Reshaping a nanobody against an acyl carrier protein

The starting design is a 124-residue nanobody (VHH), which sits with its CDR2 and CDR3 loops against an acyl carrier protein from Dactylosporangium.

Target sequence: MSTPTTTEHAVAELLREVTGEDAEWLAGIGPATRLDGDLFLDSIEVAALAGRLTDVFGVDFAGHVAGLELEALLTLSVADVASYVDASGGSA

Starting nanobody: QVQLQESGGGLVQAGDSLRLSCAASGRTISDYVVGWFRQAPGKEREFVAGISARRGFTHYADFVKGRFTISRDNVKNTVYLQMNSLKPEDTAVYYCAAARPFLLDVYSDDWDYWGQGTQVTVSS

Predicted complex (target, then binder):
């Protein structure tokens, strides 16, 4: 089991924030957790997450998602989001 | 497929409140992302507020923060838009829209199902 990075922890907390879920739900999130297949985020929650990622890290997550192939979108994980943030120099 | 019927529009004075309803039939509304849009004369239709399908999380356009509240009543299969502190610039036709969850750009008008719209007119 790999330990989540600092960015992965931050992404997971933002996911809790935009879903309104509790700490037990958050504790079940790991780097491999998928936004769609595991957490069942919908478009409203993704829009809120994109806004929060901009606020916290200054990245354009909405633009990133728009450029992904369908398969990558459907399997998008916490680690994938965090990798995008880190690659964009967004560690605020 | 889901059918949507808006109601509750009308003529009100600036500062008044109004509650719009979006009654759904044919499907369970909580299986859909639901949003409110508005279109003023000569302007593009714009996103106002949305509610997530499963968790009921709410998201608002910046211009409505603090004045409007979206909510859902699963028993009545209805989504509401409570509009407080109305201003003349809120005058528009308000539309309810629904989409299956995932990958939708909520700010676009590419939603799957639309109501007919209800007119809200706010006078000074």
């Amino acid at each position: 089991m790999s330990t989540p990075t600092t960015t992965e922890h931050a992404v997971a907390e933002l996911l809790r924030e935009v879903t309104g879920e509790d700490a037990e739900w958050l504790a079940g999130i790991g780097p491999a957790t998928r936004l769609d297949g595991d957490l069942f985020l919908d478009s409203i929650e993704v829009a809120a997450l994109a806004g929060r990622l901009t606020d916290v890290f200054g990245v354009d997550f909405a633009g990133h998602v728009a450029g992904l192939e369908l398969e990558a979108l459907l399997t998008l994980s916490v680690a994938d989001v965090a990798s995008y943030v880190d690659a964009s120099g967004g560690s605020a | 497929q889901v059918q949507l019927q808006e109601s509750g529009g009308g003529l009100v004075q600036a500062g008044d409140s109004l509650r719009l309803s979006c009654a759904a039939s044919g499907r369970t509304i909580s299986d859909y992302v639901v949003g409110w849009f508005r279109q003023a004369p000569g302007k593009e239709r714009e996103f106002v507020a949305g509610i997530s399908a499963r968790r009921g999380f709410t998201h608002y356009a910046d211009f409505v923060k603090g004045r409007f509240t979206i909510s859902r009543d699963n028993v009545k299969n209805t989504v509401y838009l409570q509009m407080n502190s109305l201003k003349p610039e809120d005058t528009a036709v308000y539309y309810c829209a629904a989409a299956r969850p995932f990958l939708l750009d909520v700010y676009s008008d590419d939603w799957d199902y639309w109501g007919q719209g209800t007119q809200v007119t706010v006078s000074s």

Residues are numbered sequentially along each chain, not by an antibody scheme. The loops straddle the target stretch D42 to A48, which runs from a loop into a helix. On one side, CDR2 extends to the target's V18, T19 and E21. On the other, CDR3 reaches the target's D36, L73 and L74. All structures and outcomes here are computed predictions, not measurements. Each trial makes its replacements in the best design so far and is compared with it.

1. Q: Binder S52 in CDR2 packs against target I44 and E45 and hydrogen-bonds to E45, while binder F102 in CDR3 lies on target D36, L73 and L74. What does S52→Y + F102→M do? A: Predicted binding is greatly reduced, and the model cannot place the nanobody reliably. Tyrosine may be too large for the serine's space, and methionine lacks the flat ring that covered the leucines. Either could be responsible.

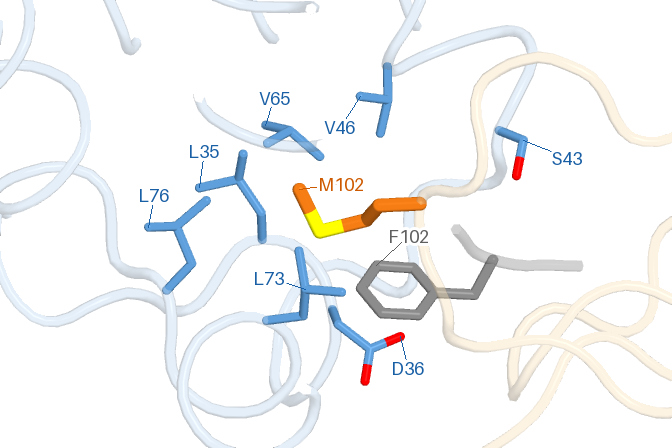
F102→M near target D36, V46 and L73, with the old side chain gray, the new one orange and target residues blue. These views use one predicted model apiece and draw its polar contacts as dashes; only those that persist from model to model count as bonds in the text.

2. Q: Binder G50 in CDR2 only grazes target I44, as binder L103 in CDR3 does target S43. How does G50→E + L103→R fare? A: The variant is a far poorer predicted binder, with no dependable pose. Both replacements bring long, charged side chains close to nonpolar surface, where they may be hard to accommodate.

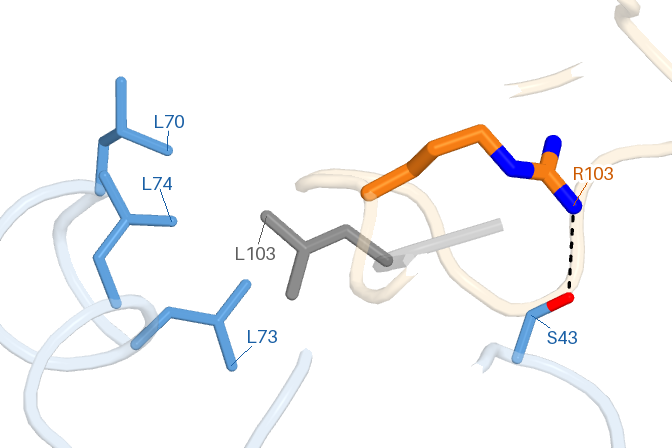
L103→R near target S43, L70, L73 and L74.

3. Q: Binder F57 in CDR2 rests on target V18, T19 and A48. In CDR3, A99 has no lasting contact and P101 packs on target D42. What follows from F57→N + A99→G + P101→D? A: The set is predicted to boost binding greatly, and it becomes the best design so far. N57 hydrogen-bonds to the backbone of target V18 and T19 and to E45, polar groups that a phenyl ring cannot satisfy in this way. G99 stays clear of the target, D101 brushes target S43, and binder F102 gains target L35, L41 and V46. The asparagine's bonds are a plausible cause, though its effect is not isolated.

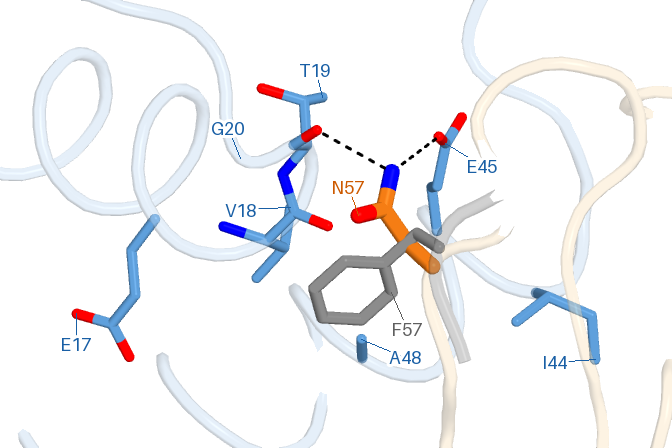
F57→N with target V18, T19, E45 and A48.

4. Q: Binder S52 sits against target I44 and E45, and binder D101 lightly touches target S43. What comes of S52→N + D101→T? A: By the model, the variant is much less likely to bind, and no clear pose emerges. Even asparagine may crowd position 52, although threonine at 101 could also disturb CDR3.

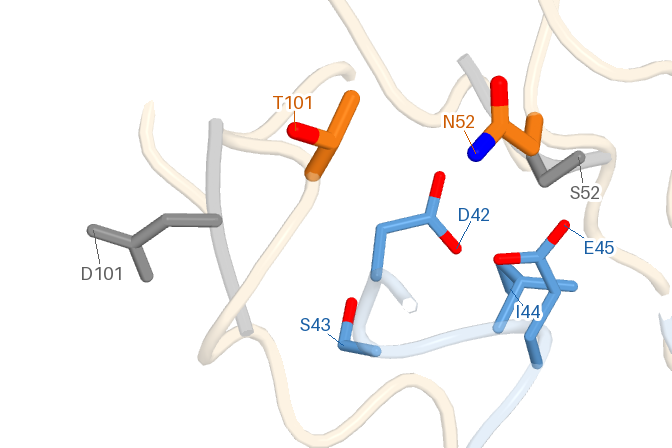
S52→N + D101→T laid onto the earlier pose, beside target D42, S43, I44 and E45.

5. Q: Binder A53 in CDR2 bonds to target D42 through its backbone, and binder L104 in CDR3 packs on target S43. What is the effect of A53→S + L104→R? A: Predicted binding is essentially unchanged, and the pair is not kept. S53 adds a side-chain hydrogen bond to D42, while R104 reaches target A66 and the backbone of L68. These gains may be offset because binder D101 now lies close to the like-charged D42 and binder F102 loses target L35.

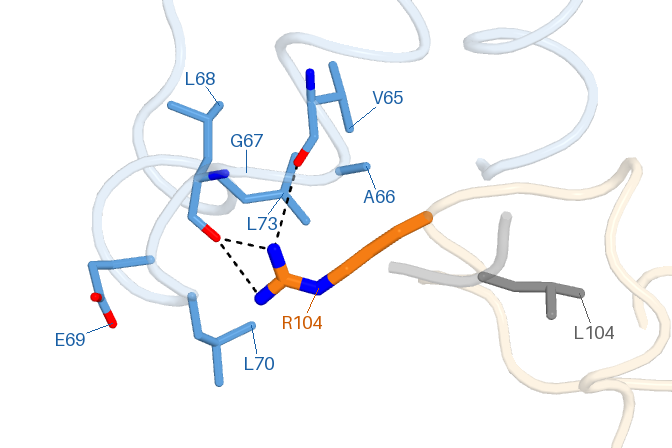
L104→R near target A66 and L68, with the old binder laid onto the new pose.

6. Q: Binder V33 in CDR1 touches target D42 and I44, and binder V106 in CDR3 touches target S43 and I44. How does V33→R + V106→S turn out? A: Predicted binding falls sharply, and the model finds no convincing arrangement. Arginine could in principle pair with D42, but the replacements remove nonpolar cover from I44 together, which probably costs more.

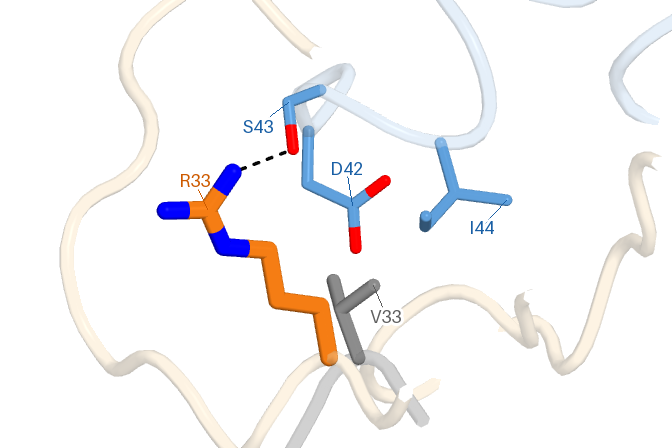
V33→R beside target D42, S43 and I44.

7. Q: Binder R55 in CDR2 forms salt bridges with target E21 and E45, packs on T19 and bonds to the backbone of L39 and F40. Binder F102 covers target L35, D36, L41, V46 and L73. What happens with R55→M + F102→G? A: This is a much poorer predicted binder, lacking a reliable pose. Methionine cannot form salt bridges and glycine has no side chain to pack, so each loop probably loses an anchor.

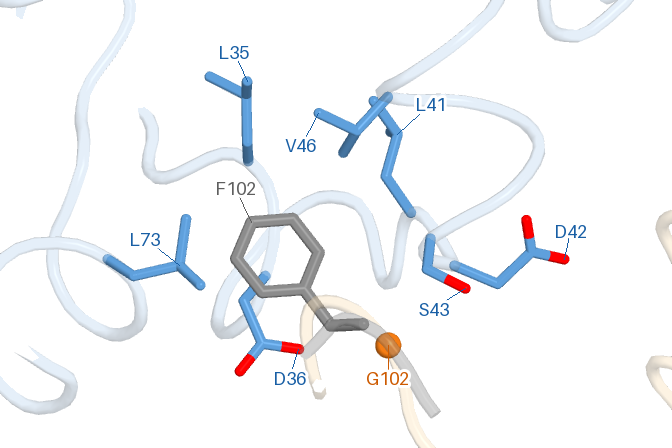
F102→G among target L35, D36, L41, V46 and L73.

8. Q: Binder S52 and R55 both meet target E45, and R55 also pairs with target E21. What does S52→D + R55→K bring? A: The pair is predicted to diminish binding severely, leaving the placement uncertain. Aspartate would put a negative charge beside E45. Lysine keeps the positive charge but lacks arginine's broad hydrogen-bonding head, so both may contribute.

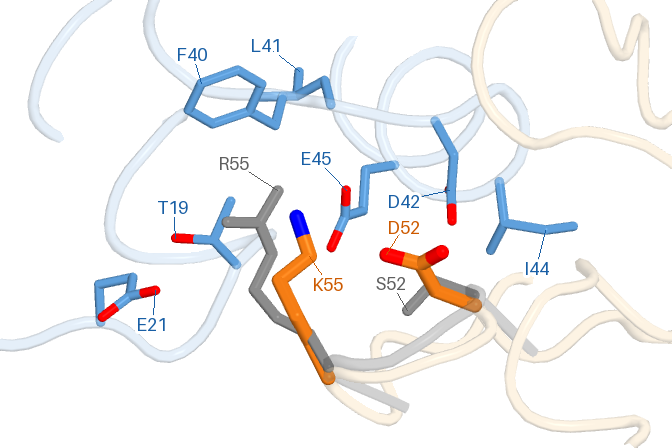
S52→D + R55→K laid onto the earlier pose, near target E21, D42, I44 and E45.

9. Q: With binder S52 on target I44 and E45, and binder R55 bridging target E21 and E45, how does S52→A + R55→L compare? A: Predicted binding is greatly reduced. A52 preserves the serine's packing, but L55 merely rests against E21, and binder N57 loses its bond to E45. Binder R54 takes up a salt bridge with E21, evidently without making up the difference. The lost polar network around R55 is the likelier cause.

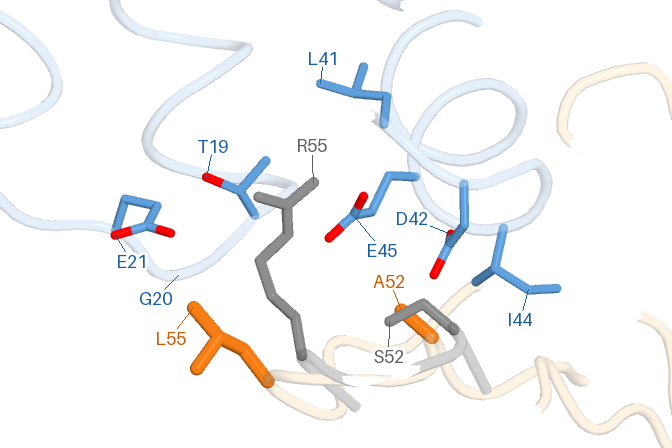
S52→A + R55→L with target T19, E21, I44 and E45.

10. Q: The backbone of binder A53 bonds to target D42, and binder L103 now packs on target L70 and L73. What results from A53→P + L103→M? A: The variant is less likely to bind, by the model. Proline has no backbone NH to donate, and P53 only packs on D42. M103 leaves the leucines and makes a backbone bond to target S43. Binder S52 gains a bond to D42 while binder V33 loses contact with it, so the net cost may come from several shifts.

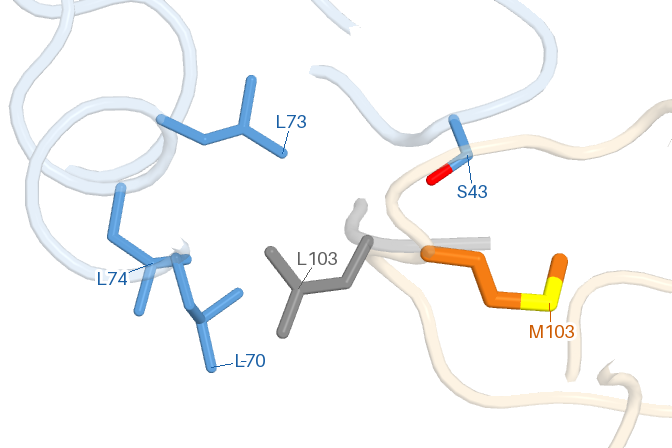
L103→M with target S43, L70, L73 and L74.

11. Q: Binder N57 bonds to target V18, T19 and E45, while binder L103 lies against target L70 and L73. What does N57→R + L103→P do? A: It yields a far poorer predicted binder. R57 loses the asparagine's bonds and just skims target I44, P103 retains L73, and binder R55 lets go of the target's L39 backbone. Arginine seems too long for this site, even though its charge complements the acidic surface.

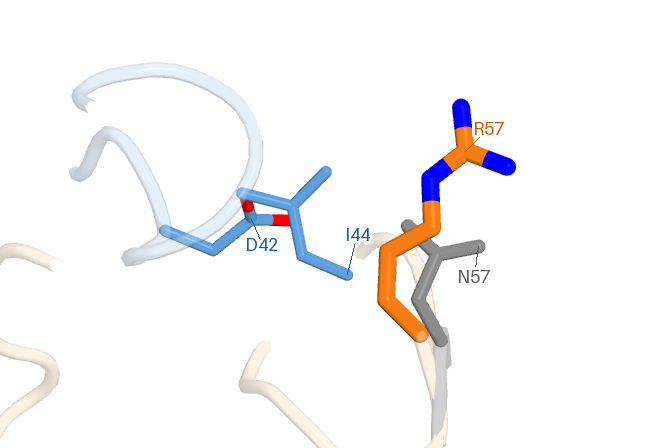
N57→R near target D42 and I44, with the old binder laid onto the new pose.

12. Q: Binder S52 packs on target I44 and E45, and binder D101 grazes target S43. How does S52→N + D101→Y fare? A: Predicted binding drops steeply, with no trustworthy pose. This repeats trial 4 with a different residue at 101, which casts suspicion on the shared N52 without clearing either partner.

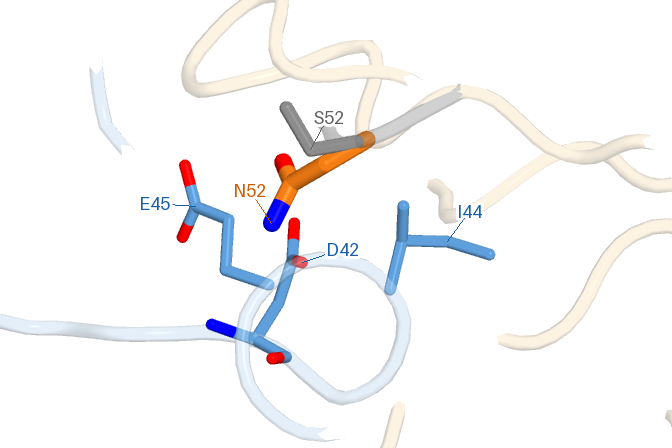
S52→N laid onto the earlier pose, beside target D42, I44 and E45.

13. Q: In CDR3, binder V106 packs on target S43 and I44, and Y107 brushes target A47. What follows from V106→R + Y107→V? A: The pair is predicted to diminish binding. Neither new residue keeps a steady hold on the target, and binder F102 loses target L35. A long, charged side chain is probably a poor substitute for valine's compact fit against I44.

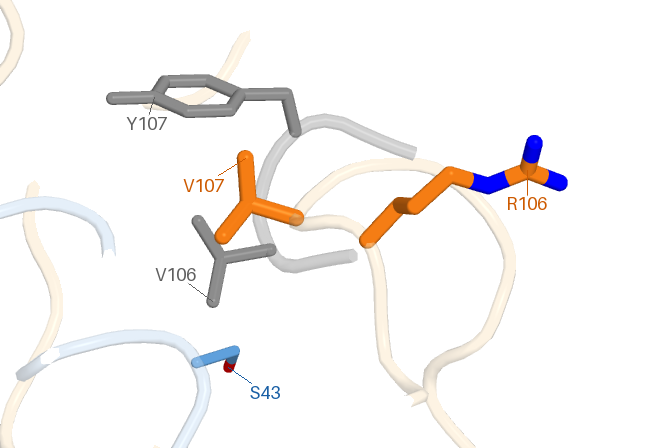
V106→R + Y107→V near target S43, with the old binder laid onto the new pose.

14. Q: Binder L103 touches target L70 and L73, and binder V106 touches target S43 and I44. What comes of L103→P + V106→I? A: This is a better predicted binder and becomes the best design so far. P103 keeps both leucines, and the slightly longer I106 extends to target A47. Binder D101 gains a backbone-to-backbone bond with S43, while binder F102 trades target L35 and L41 for D42 and S43. Fuller packing and a stiffer loop may both help. Since P103 is tolerated here, R57 looks the likelier cause of the loss in trial 11.

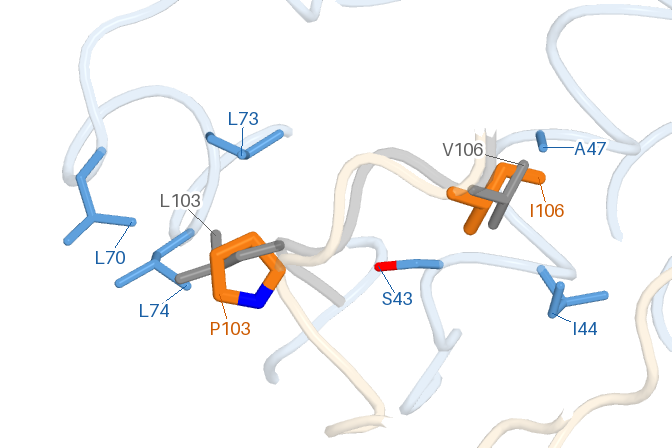
L103→P + V106→I with target S43, I44, A47, L70 and L73.

15. Q: Binder D101 packs on target D42, and both it and binder L104 bond to target S43 through their backbones. What is the effect of D101→P + L104→I? A: Predicted binding is improved, making this the best design so far. P101 and I104 keep the backbone bonds to S43, so new contacts do not explain the gain. Restoring proline removes a negative charge beside D42, and both residues may help hold the loop's shape.

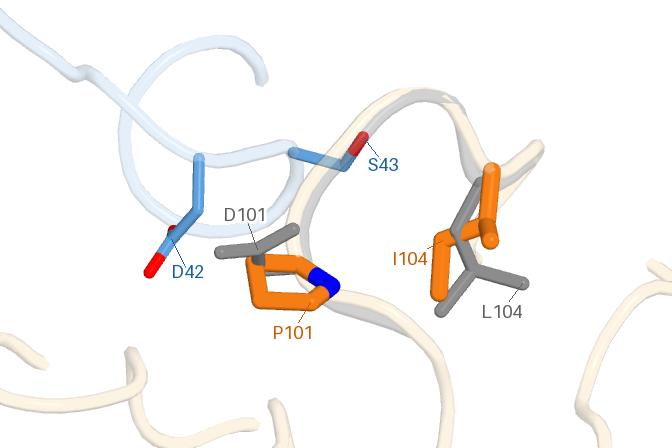
D101→P + L104→I beside target D42 and S43.

16. Q: Binder N57 bonds to target V18, T19 and E45, and the backbone of binder I104 bonds to target S43. How does N57→W + I104→L turn out? A: The model rates this variant as less likely to bind. W57 packs on target E17, V18 and G20 but makes none of the asparagine's hydrogen bonds. L104 keeps its bond to S43, and binder P103 loses target L73. Ring packing again seems to suit position 57 less well than a small amide, though undoing I104 may share the cost.

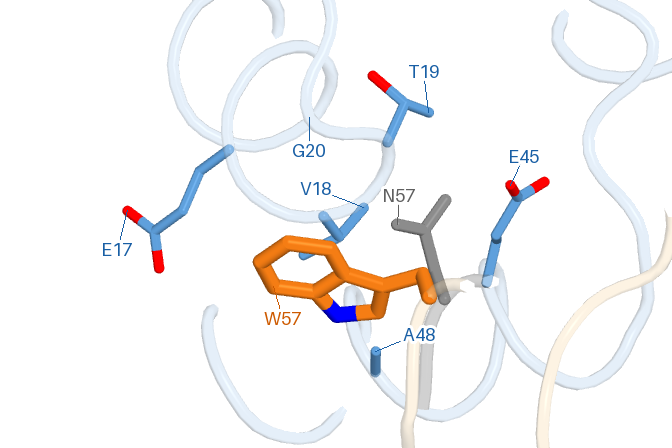
N57→W with target E17, V18, T19, G20 and E45.

17. Q: Binder S52 packs on target I44 and E45, binder R55 bridges target E21 and E45, and binder I106 covers target S43, I44 and A47. What does S52→R + R55→H + I106→F bring? A: Predicted binding is greatly reduced, and the model settles on no pose. Positions 52 and 106 may be overfilled, while histidine is shorter than arginine and mostly uncharged. Their shares cannot be separated.

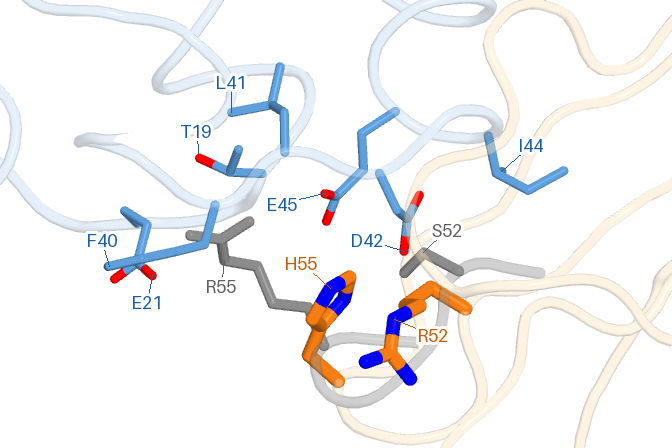
S52→R + R55→H laid onto the earlier pose, near target E21, D42, I44 and E45.

The best design overall comes from trial 15. It carries F57→N + A99→G + L103→P + L104→I + V106→I, with position 101 back at its original proline. It is a far better predicted binder than the start, and its interface is modelled with confidence.

Final nanobody: QVQLQESGGGLVQAGDSLRLSCAASGRTISDYVVGWFRQAPGKEREFVAGISARRGNTHYADFVKGRFTISRDNVKNTVYLQMNSLKPEDTAVYYCAAGRPFPIDIYSDDWDYWGQGTQVTVSS

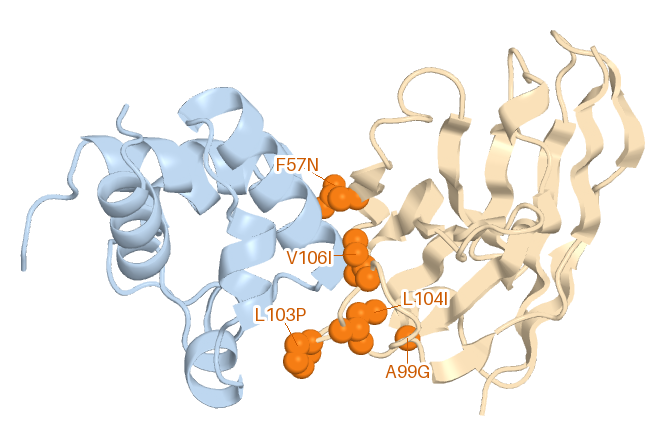
The whole final complex, with the target pale blue, the binder pale orange and side chains that differ from the start as orange spheres.

What does this target want from a binder? Because replacements always came in groups, each preference is an inference. In CDR2, the predictions favor a polar network: arginine at 55 to bridge target E21 and E45, and asparagine at 57 to bond to E45 and the backbone of target V18 and T19. They also favor a small residue at 52 and a backbone at 53 free to bond to target D42.

Elsewhere they favor nonpolar packing, with binder V33 and I106 on target I44, and binder F102 against target V46, L73 and L74. Prolines at 101 and 103 and isoleucine at 104 suit a CDR3 that holds target S43 by backbone bonds. They weigh against enlarging position 52, giving up R55 or F102, placing long or bulky side chains at 57, and putting charged ones against target I44. Although the target's surface is acidic, no variant with an added arginine is a better predicted binder.